# Design review: a helical minibinder against cellular retinoic acid-binding protein 1

The starting design was a 74-residue minibinder that laid two helices against cellular retinoic acid-binding protein 1, a small intracellular carrier of retinoic acid.

Target sequence: MPNFAGNWKMRKSENFDELLKALGVNAMLRKVAVAAASNPQVEIRQDGDQFYIKTSTSVRTTEINFHIGEEFDEETVDGRKCKSLATWESENKIHCQQTLVDGDGPKTYWTRELNGDELTLTFGADDVVCTRVYVRE

Starting binder sequence: MSPAERERRKAELRVEMGRLETRGWRLWDRIRKLRRKMREEGATEADRRELRELEEELNRIERRWMRLYKELKQ

Predicted structure:
């Protein structure tokens, strides 16, 4: 059973601005969001299929709690309320499908994939994919 | 400025930038909701005025946040 638990620091990020643009985020707020999200740290706690994920930057902290296979409340990357459903895509990869509570907007999802001491987070919005790679501290 | 004074200043900048970011996202949410109302129910002159005011405030927030960010990165 893979173990996502630990403290993670981002090493690499690709296409975050493009993702926000696909979500329709205004250009000025995109500048703020890109800069604010440039140095995240992640704490993950895992007990079987139960997860707690805390993401912190110098200006913001977010937290999610979920069980694989059970719908939970979340916000999309651009702050819209959604229902999220995380499932195992493979032994080492979680796929989370998101459905907007108010069902208007691009389709979104995320994945988290574990490969040794690398954690790869993918955000998708329609055809645009943002990839963020973290390393275990 | 001493190292301790610089670290204290950086902490102050981060607090203010967080407040600005929170307000920016709240304004953006109000803008989205107002635009939806204008599309679905018809735009009034009051709606157009409110939209301009919200967008101007968002611009001010972005400019201030970016100024603070430049100082933080020094």
């Amino acid at each position: 059973m893979p173990n996502f638990a630990g403290n993670w620091k981002m090493r690499k990020s690709e296409n975050f601005d493009e993702l926000l643009k696909a979500l329709g985020v205004n250009a000025m707020l995109r500048k703020v969001a890109v800069a604010a999200a440039s140095n995240p740290q992640v704490e993950i706690r895992q007990d079987g299929d139960q997860f707690y994920i805390k993401t912190s930057t110098s200006v913001r902290t977010t937290e999610i709690n979920f069980h694989i296979g059970e719908e939970f409340d979340e916000e999309t990357v651009d702050g819209r309320k959604c229902k999220s459903l995380a499932t195992w895509e493979s032994e080492n990869k979680i796929h989370c499908q998101q459905t907007l509570v108010d069902g208007d907007g691009p389709k979104t999802y995320w994945t988290r994939e574990l490969n040794g001491d690398e954690l790869t987070l993918t955000f998708g919005a329609d055809d645009v994919v943002c990839t963020r790679v973290y390393v275990r501290e | 400025m001493s190292p301790a004074e610089r670290e204290r200043r950086k902490a102050e900048l981060r607090v203010e930038m967080g407040r600005l970011e929170t307000r920016g996202w709240r304004l953006w949410d109000r803008i989205r909701k107002l635009r939806r109302k204008m599309r679905e129910e018809g735009a009034t002159e009051a709606d157009r005025r409110e939209l301009r005011e919200l967008e101007e405030e968002l611009n001010r927030i972005e400019r201030r946040w970016m100024r603070l960010y430049k100082e933080l990165k020094q």

The binder sat over a largely helical, hydrophobic stretch of the target running from V25 to A36. On binder helix 1, R14 and M17 rested on target loop residues S58 and V59, respectively. Binder W25 lay against target V25, L29 and D78, and binder W28 against target V25, N26 and L29. Binder R32 leaned on target R80 despite their shared positive charge. Along helix 2, N59 met target M28, E62 met target M28 and V32, W65 covered target V32, A35 and A36, and Y69 reached target A35.

All structures and effects on binding described here were computed, so they are informed estimates rather than measurements. Each step made one edit to the binder and was compared with the baseline, meaning the best design up to that point.

## Helix 2 opposite target V32, A35 and A36

Step 1. Upon Y69->M, the complex with the target was predicted to form about as readily. The tyrosine had rested on target A35, whereas methionine found no lasting partner, and elsewhere binder L58 came to lie on target N26. The ring's contact at this edge appeared dispensable. The starting design remained the baseline.

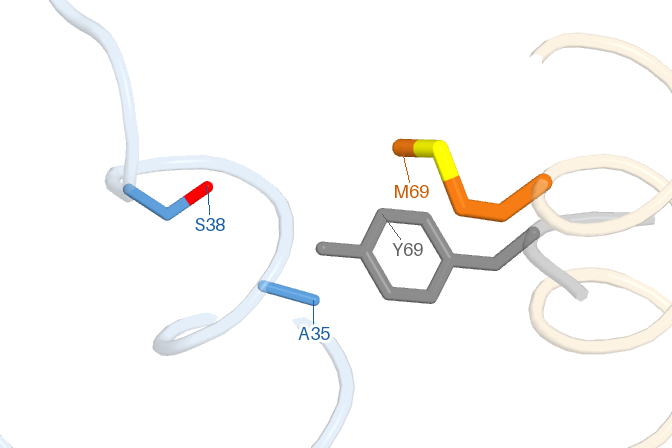
Y69->M beside target A35 and S38, with the old side chain in gray, the new one in orange and target residues in blue. Only one of the repeated predictions is pictured each time, with dashes for its possible hydrogen bonds; the discussion ignores those that don't recur across predictions.

Step 2. Predicted affinity following W65->K turned out far lower. Tryptophan had spread across target V32, A35 and A36, but the lysine variant could not be placed on the target with confidence, so its contacts were unknown. A flexible, charged side chain was probably a poor substitute for a broad ring on this nonpolar patch. W65 was kept.

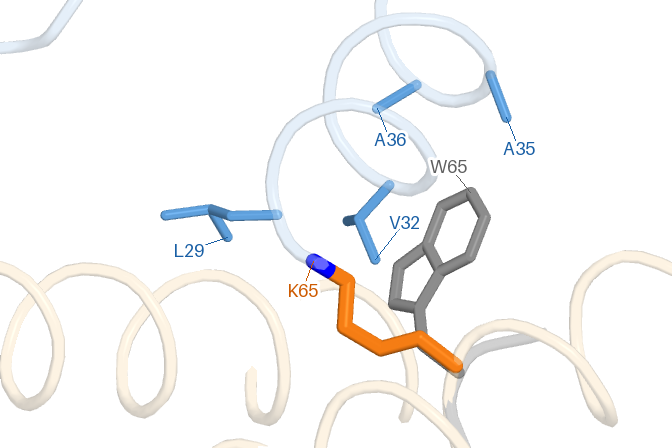
W65->K, with the variant laid onto the earlier design's pose, near target L29, V32, A35 and A36.

## Helix 1 along the target helix and neighboring loops

Step 3. Binding was modelled for G24->L, which helped it greatly. Glycine had only grazed target L29, while leucine settled against both L29 and V32 of the target. The added side chain probably filled a gap between hydrophobic surfaces, and leucine's stronger preference for a helix may also have steadied the binder. This variant became the baseline.

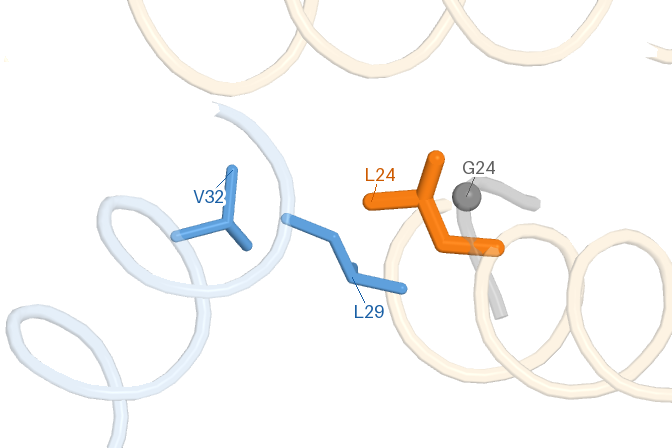
G24->L opposite target L29 and V32.

Step 4. With R32->K on the binder, predicted binding went down against the baseline. In that baseline, arginine formed a salt bridge with target D78 and lay against target R80. Lysine did neither, yet its charge stayed close to R80. Arginine's flat guanidinium group can both stack and pair with an acid, which may have offset a repulsion that lysine could not. R32 stayed.

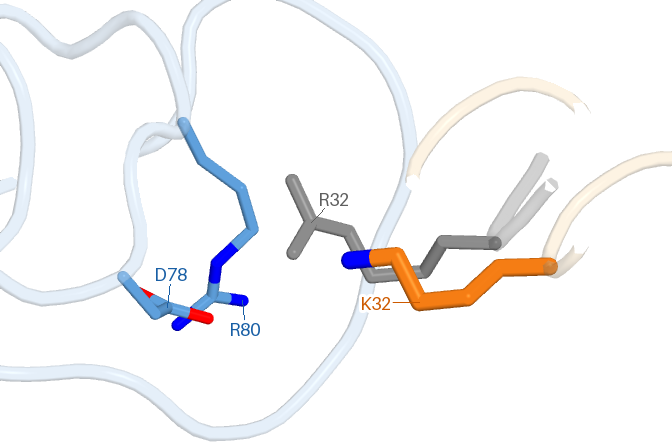
R32->K near target D78 and R80.

Step 5. Computed binding after K33->G was about the same. Lysine had made a salt bridge with target D102, and glycine had no persistent contact. Ion pairs at a protein surface compete with water and often add little, which could explain the tolerance. The edit was not carried forward.

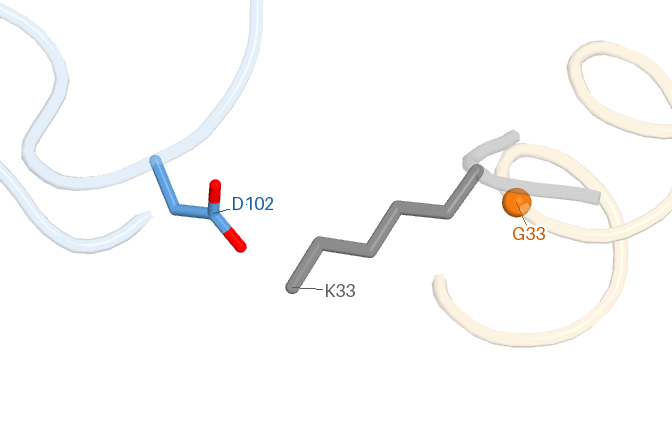
K33->G near target D102.

Step 6. R36->E, when placed in the baseline, left predicted binding roughly where it was. Arginine's salt bridge with target D104 gave way to a glancing contact from glutamate. Since even a charge reversal was tolerated, this pairing with the acidic loop seemed to contribute little. The baseline kept R36.

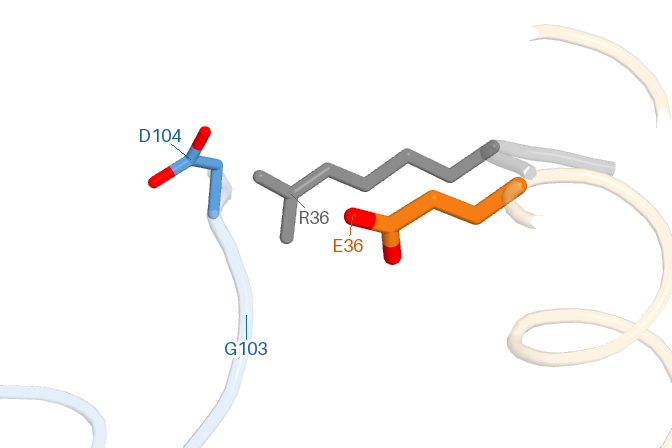
R36->E beside target G103 and D104.

## Helix 2 along target N26 to A36

Step 7. Upon W65->N, the complex was predicted to form less readily. Asparagine still reached target V32, but lost the contacts that tryptophan had with target A35 and A36. Together with the lysine result, this suggested that the position needed a large, mostly nonpolar surface, and that charge alone was not the difficulty. W65 was retained.

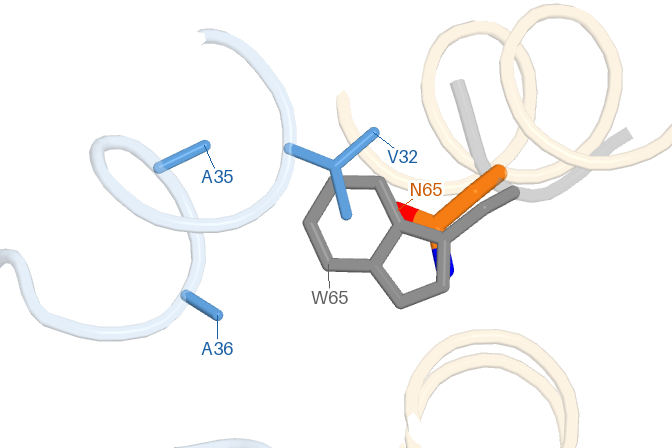
W65->N facing target V32, A35 and A36.

Step 8. Computed affinity following E62->A turned out higher. Glutamate had pressed against target M28, L29 and V32 and made a hydrogen bond to the L29 backbone, while alanine touched only M28. Elsewhere, binder L58 gained contact with target N26 and binder W65 with target V59, although binder R32 lost its salt bridge to target D78.

Holding a carboxylate among hydrophobic side chains may have cost more than its hydrogen bond repaid. A small, helix-favoring residue may also have let the neighboring side chains settle better. A62 joined L24 in the new baseline.

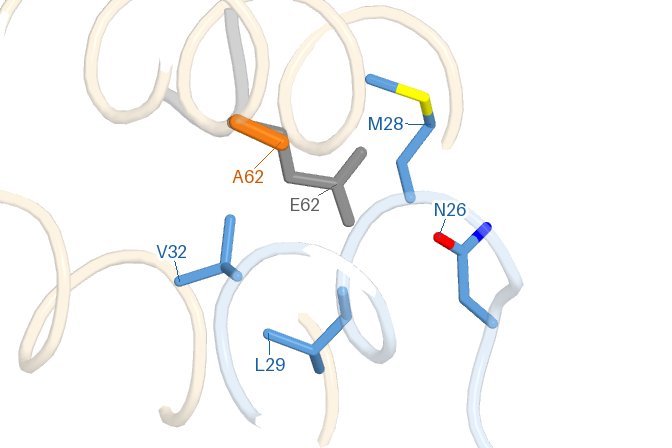
E62->A among target N26, M28, L29 and V32.

Step 9. Binding was modelled for L58->A, which hurt it. Leucine had rested on target N26, and alanine made no sustained contact. A salt bridge from binder R36 to target D104 and a contact from binder R63 to target M28 appeared, but did not make up the difference. Some hydrophobic bulk seemed useful at this position, so L58 stayed.

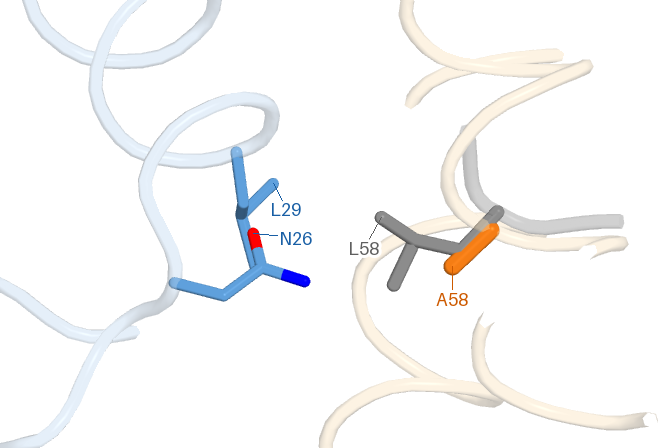
L58->A near target N26 and L29.

Step 10. With M66->Q on the binder, predicted binding was essentially flat against the baseline. Methionine had sat on target V32, whereas glutamine only brushed target M28, K31 and V32. Binder R63 picked up target M28, and binder W65 lost target V59. A polar side chain of similar length appeared acceptable here, but the edit was not adopted.

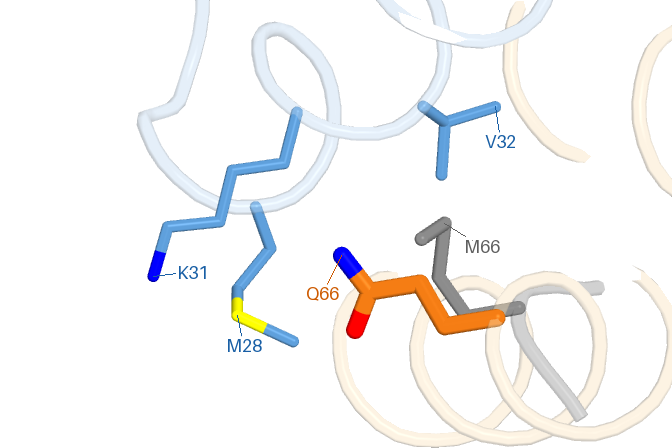
M66->Q beside target M28, K31 and V32.

## Helix 1 between the target's V59 and D104 loops

Step 11. Predicted binding after E21->Y was stronger. Glutamate had formed a salt bridge with target R60. Tyrosine instead lay against target V32, A36 and V59, spanning the helix and the adjacent loop. Binder R39 also gained a salt bridge with target D104 and binder R63 met target M28, while binder R14 lost a hydrogen bond to the backbone of target S58.

Covering this nonpolar surface with an aromatic ring was probably worth more than the ion pair it replaced. Y21 was carried into the baseline alongside L24 and A62.

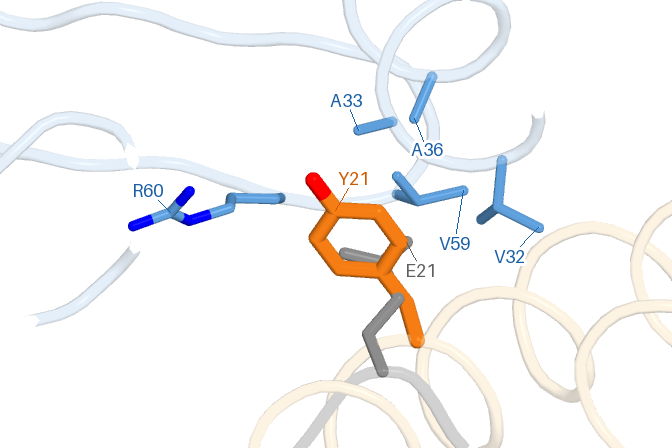
E21->Y with target V32, A33, A36, V59 and R60.

Step 12. R36->L, when placed in the baseline, left computed binding about where it was. Arginine by then paired with target D102, and leucine merely skimmed target D104. Binder R63 also slipped off target M28. As with glutamate at this position, the result suggested that a positive charge was optional. R36 remained.

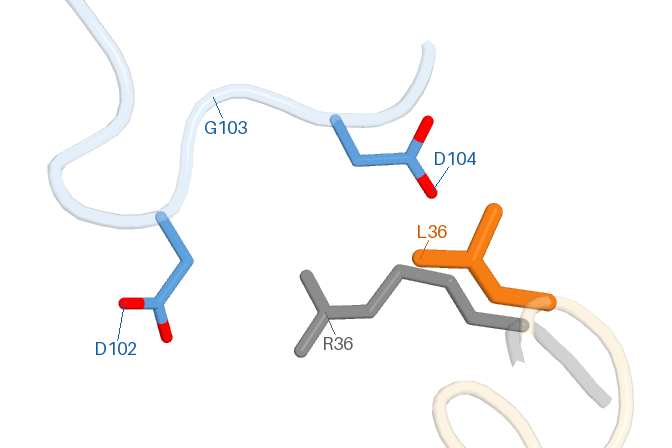
R36->L next to target D102, G103 and D104.

Step 13. Upon W25->I, the complex was expected to form less readily. Tryptophan had lain against target L29 and D78, but isoleucine held no stable contact, and binder Y21 lost its contact with target V59. The shorter, branched side chain probably lacked the reach of the indole ring, which may also have helped position Y21 one helical turn away. W25 was kept.

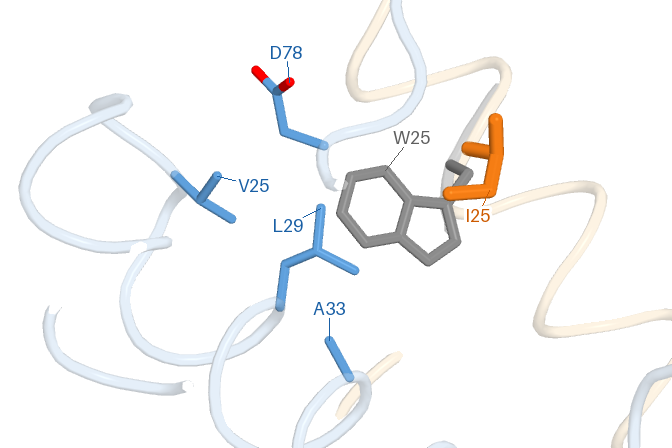
W25->I with target V25, L29, A33 and D78.

Step 14. Predicted affinity following R14->F turned out largely unchanged. Arginine and phenylalanine both leaned on target S58. That such different side chains served equally suggested a peripheral contact with little chemical preference. The baseline kept R14.

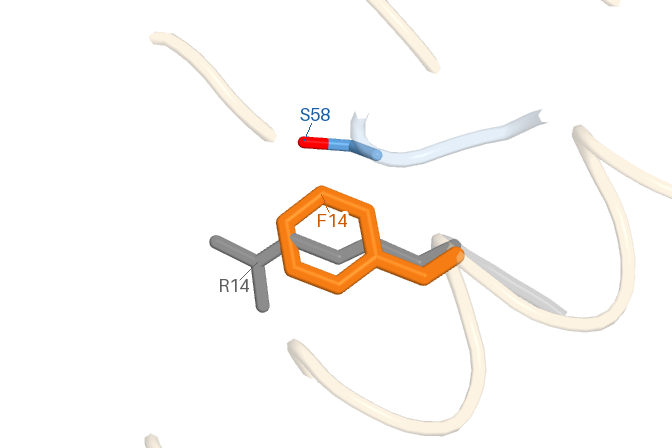
R14->F beside target S58.

Step 15. Binding was modelled for M17->L, which neither clearly helped nor hurt it. Leucine took over methionine's contact with target V59, as might be expected of a similarly sized hydrophobic residue. Binder Y69 gained hydrogen bonds to target S38 and the backbone of target A35, while binder R14 lost target S58 and binder Y21 lost target V59. These shifts may have balanced out or simply mattered little. M17 stayed.

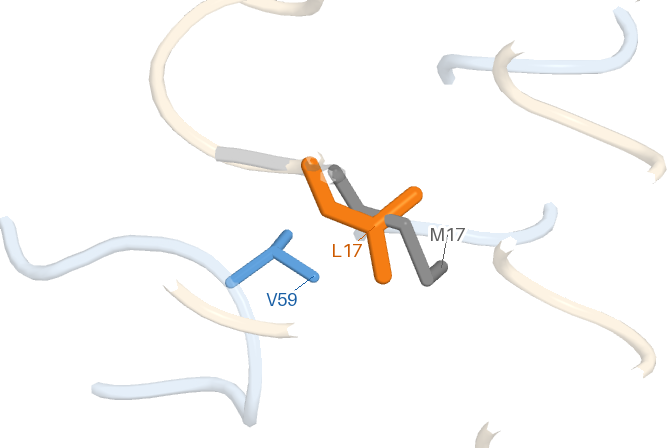
M17->L beside target V59.

## Helix 2 and the margins of the interface

Step 16. With E45->G on the binder, computed binding stayed about level with the baseline. Neither residue engaged the target from this position early in helix 2, which probably accounted for the indifference. Binder N59 lost its contact with target M28, a distant change that the local contacts did not explain. The edit was left out.

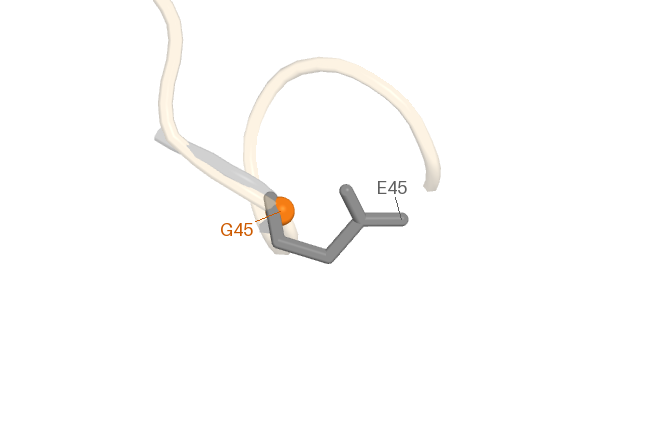
E45->G, with no target residue close enough to be drawn.

Step 17. Predicted binding after M66->W was much the same. Methionine's contact with target V32 was exchanged for tryptophan's with target K31 and A35. Taken with the glutamine variant, this suggested a position with room for varied side chains and no evident reward for extra bulk. M66 was retained.

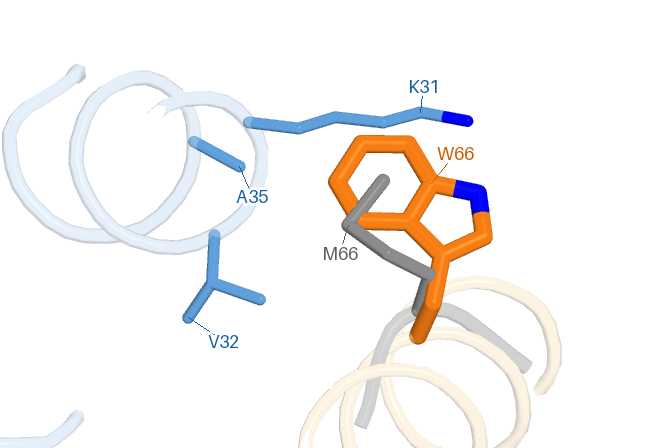
M66->W near target K31, V32 and A35.

Step 18. R63->Y, when placed in the baseline, made little difference to predicted binding. Arginine had lain along target M28, which tyrosine only grazed. Binder N59 also lost target M28, and binder R39 lost its salt bridge with target D104. None of these contacts appeared decisive, and the baseline kept R63.

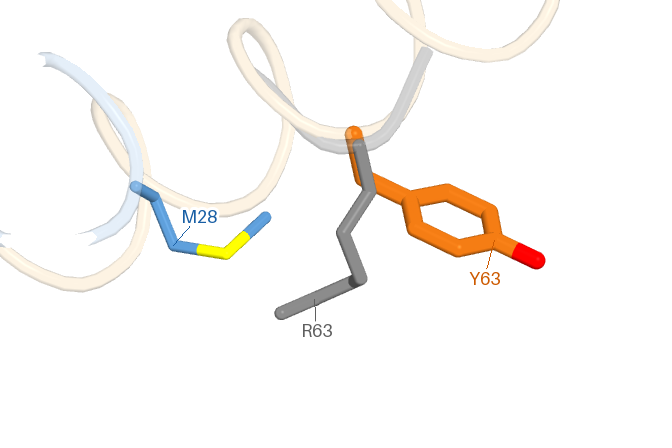
R63->Y next to target M28.

Step 19. Upon L58->I, the complex was predicted to form about as readily. Leucine had rested on target N26 and L29, while isoleucine touched them only lightly, and binder R63 lost target M28. Because isoleucine was tolerated where alanine was not, hydrophobic bulk seemed to matter more than the exact fit. L58 remained.

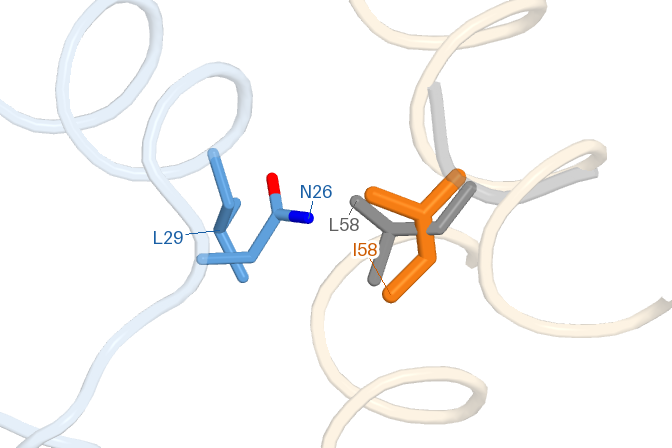
L58->I beside target N26 and L29.

## The interface as a whole

The best design in the series carried E21->Y/G24->L/E62->A, and its predicted binding was far better than that of the starting design.

Final binder sequence: MSPAERERRKAELRVEMGRLYTRLWRLWDRIRKLRRKMREEGATEADRRELRELEEELNRIARRWMRLYKELKQ

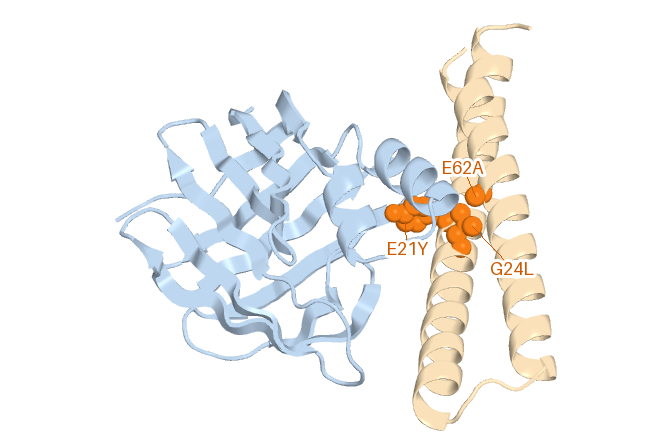
The whole final complex, with the target in pale blue, the binder in pale orange and the side chains that differ from the start as orange spheres.

The predictions favored close hydrophobic coverage of target L29, V32, A35 and A36, extending to target V59. On binder helix 1, that meant leucine at 24, an aromatic ring at 21 bridging helix and loop, and tryptophan at 25 reaching target L29 and D78. On helix 2, it meant tryptophan at 65, a bulky aliphatic residue at 58 and a small, uncharged one at 62. Arginine was preferred to lysine at binder position 32, beside target R80, although its salt bridge was absent from the final design. Binder W28 lay across target G24, V25, N26 and L29, but was never edited, so its contribution went untested.

The predictions disfavored lysine or asparagine at binder position 65, glycine at 24, glutamate at 21 or 62, and smaller side chains at 25 or 58. They were largely indifferent to the edits tried at binder positions 14, 17, 33, 36, 45, 63, 66 and 69, including those that removed salt bridges to target D102 and D104. What they rewarded most was filling the space over the target's hydrophobic helix while keeping charged groups off it.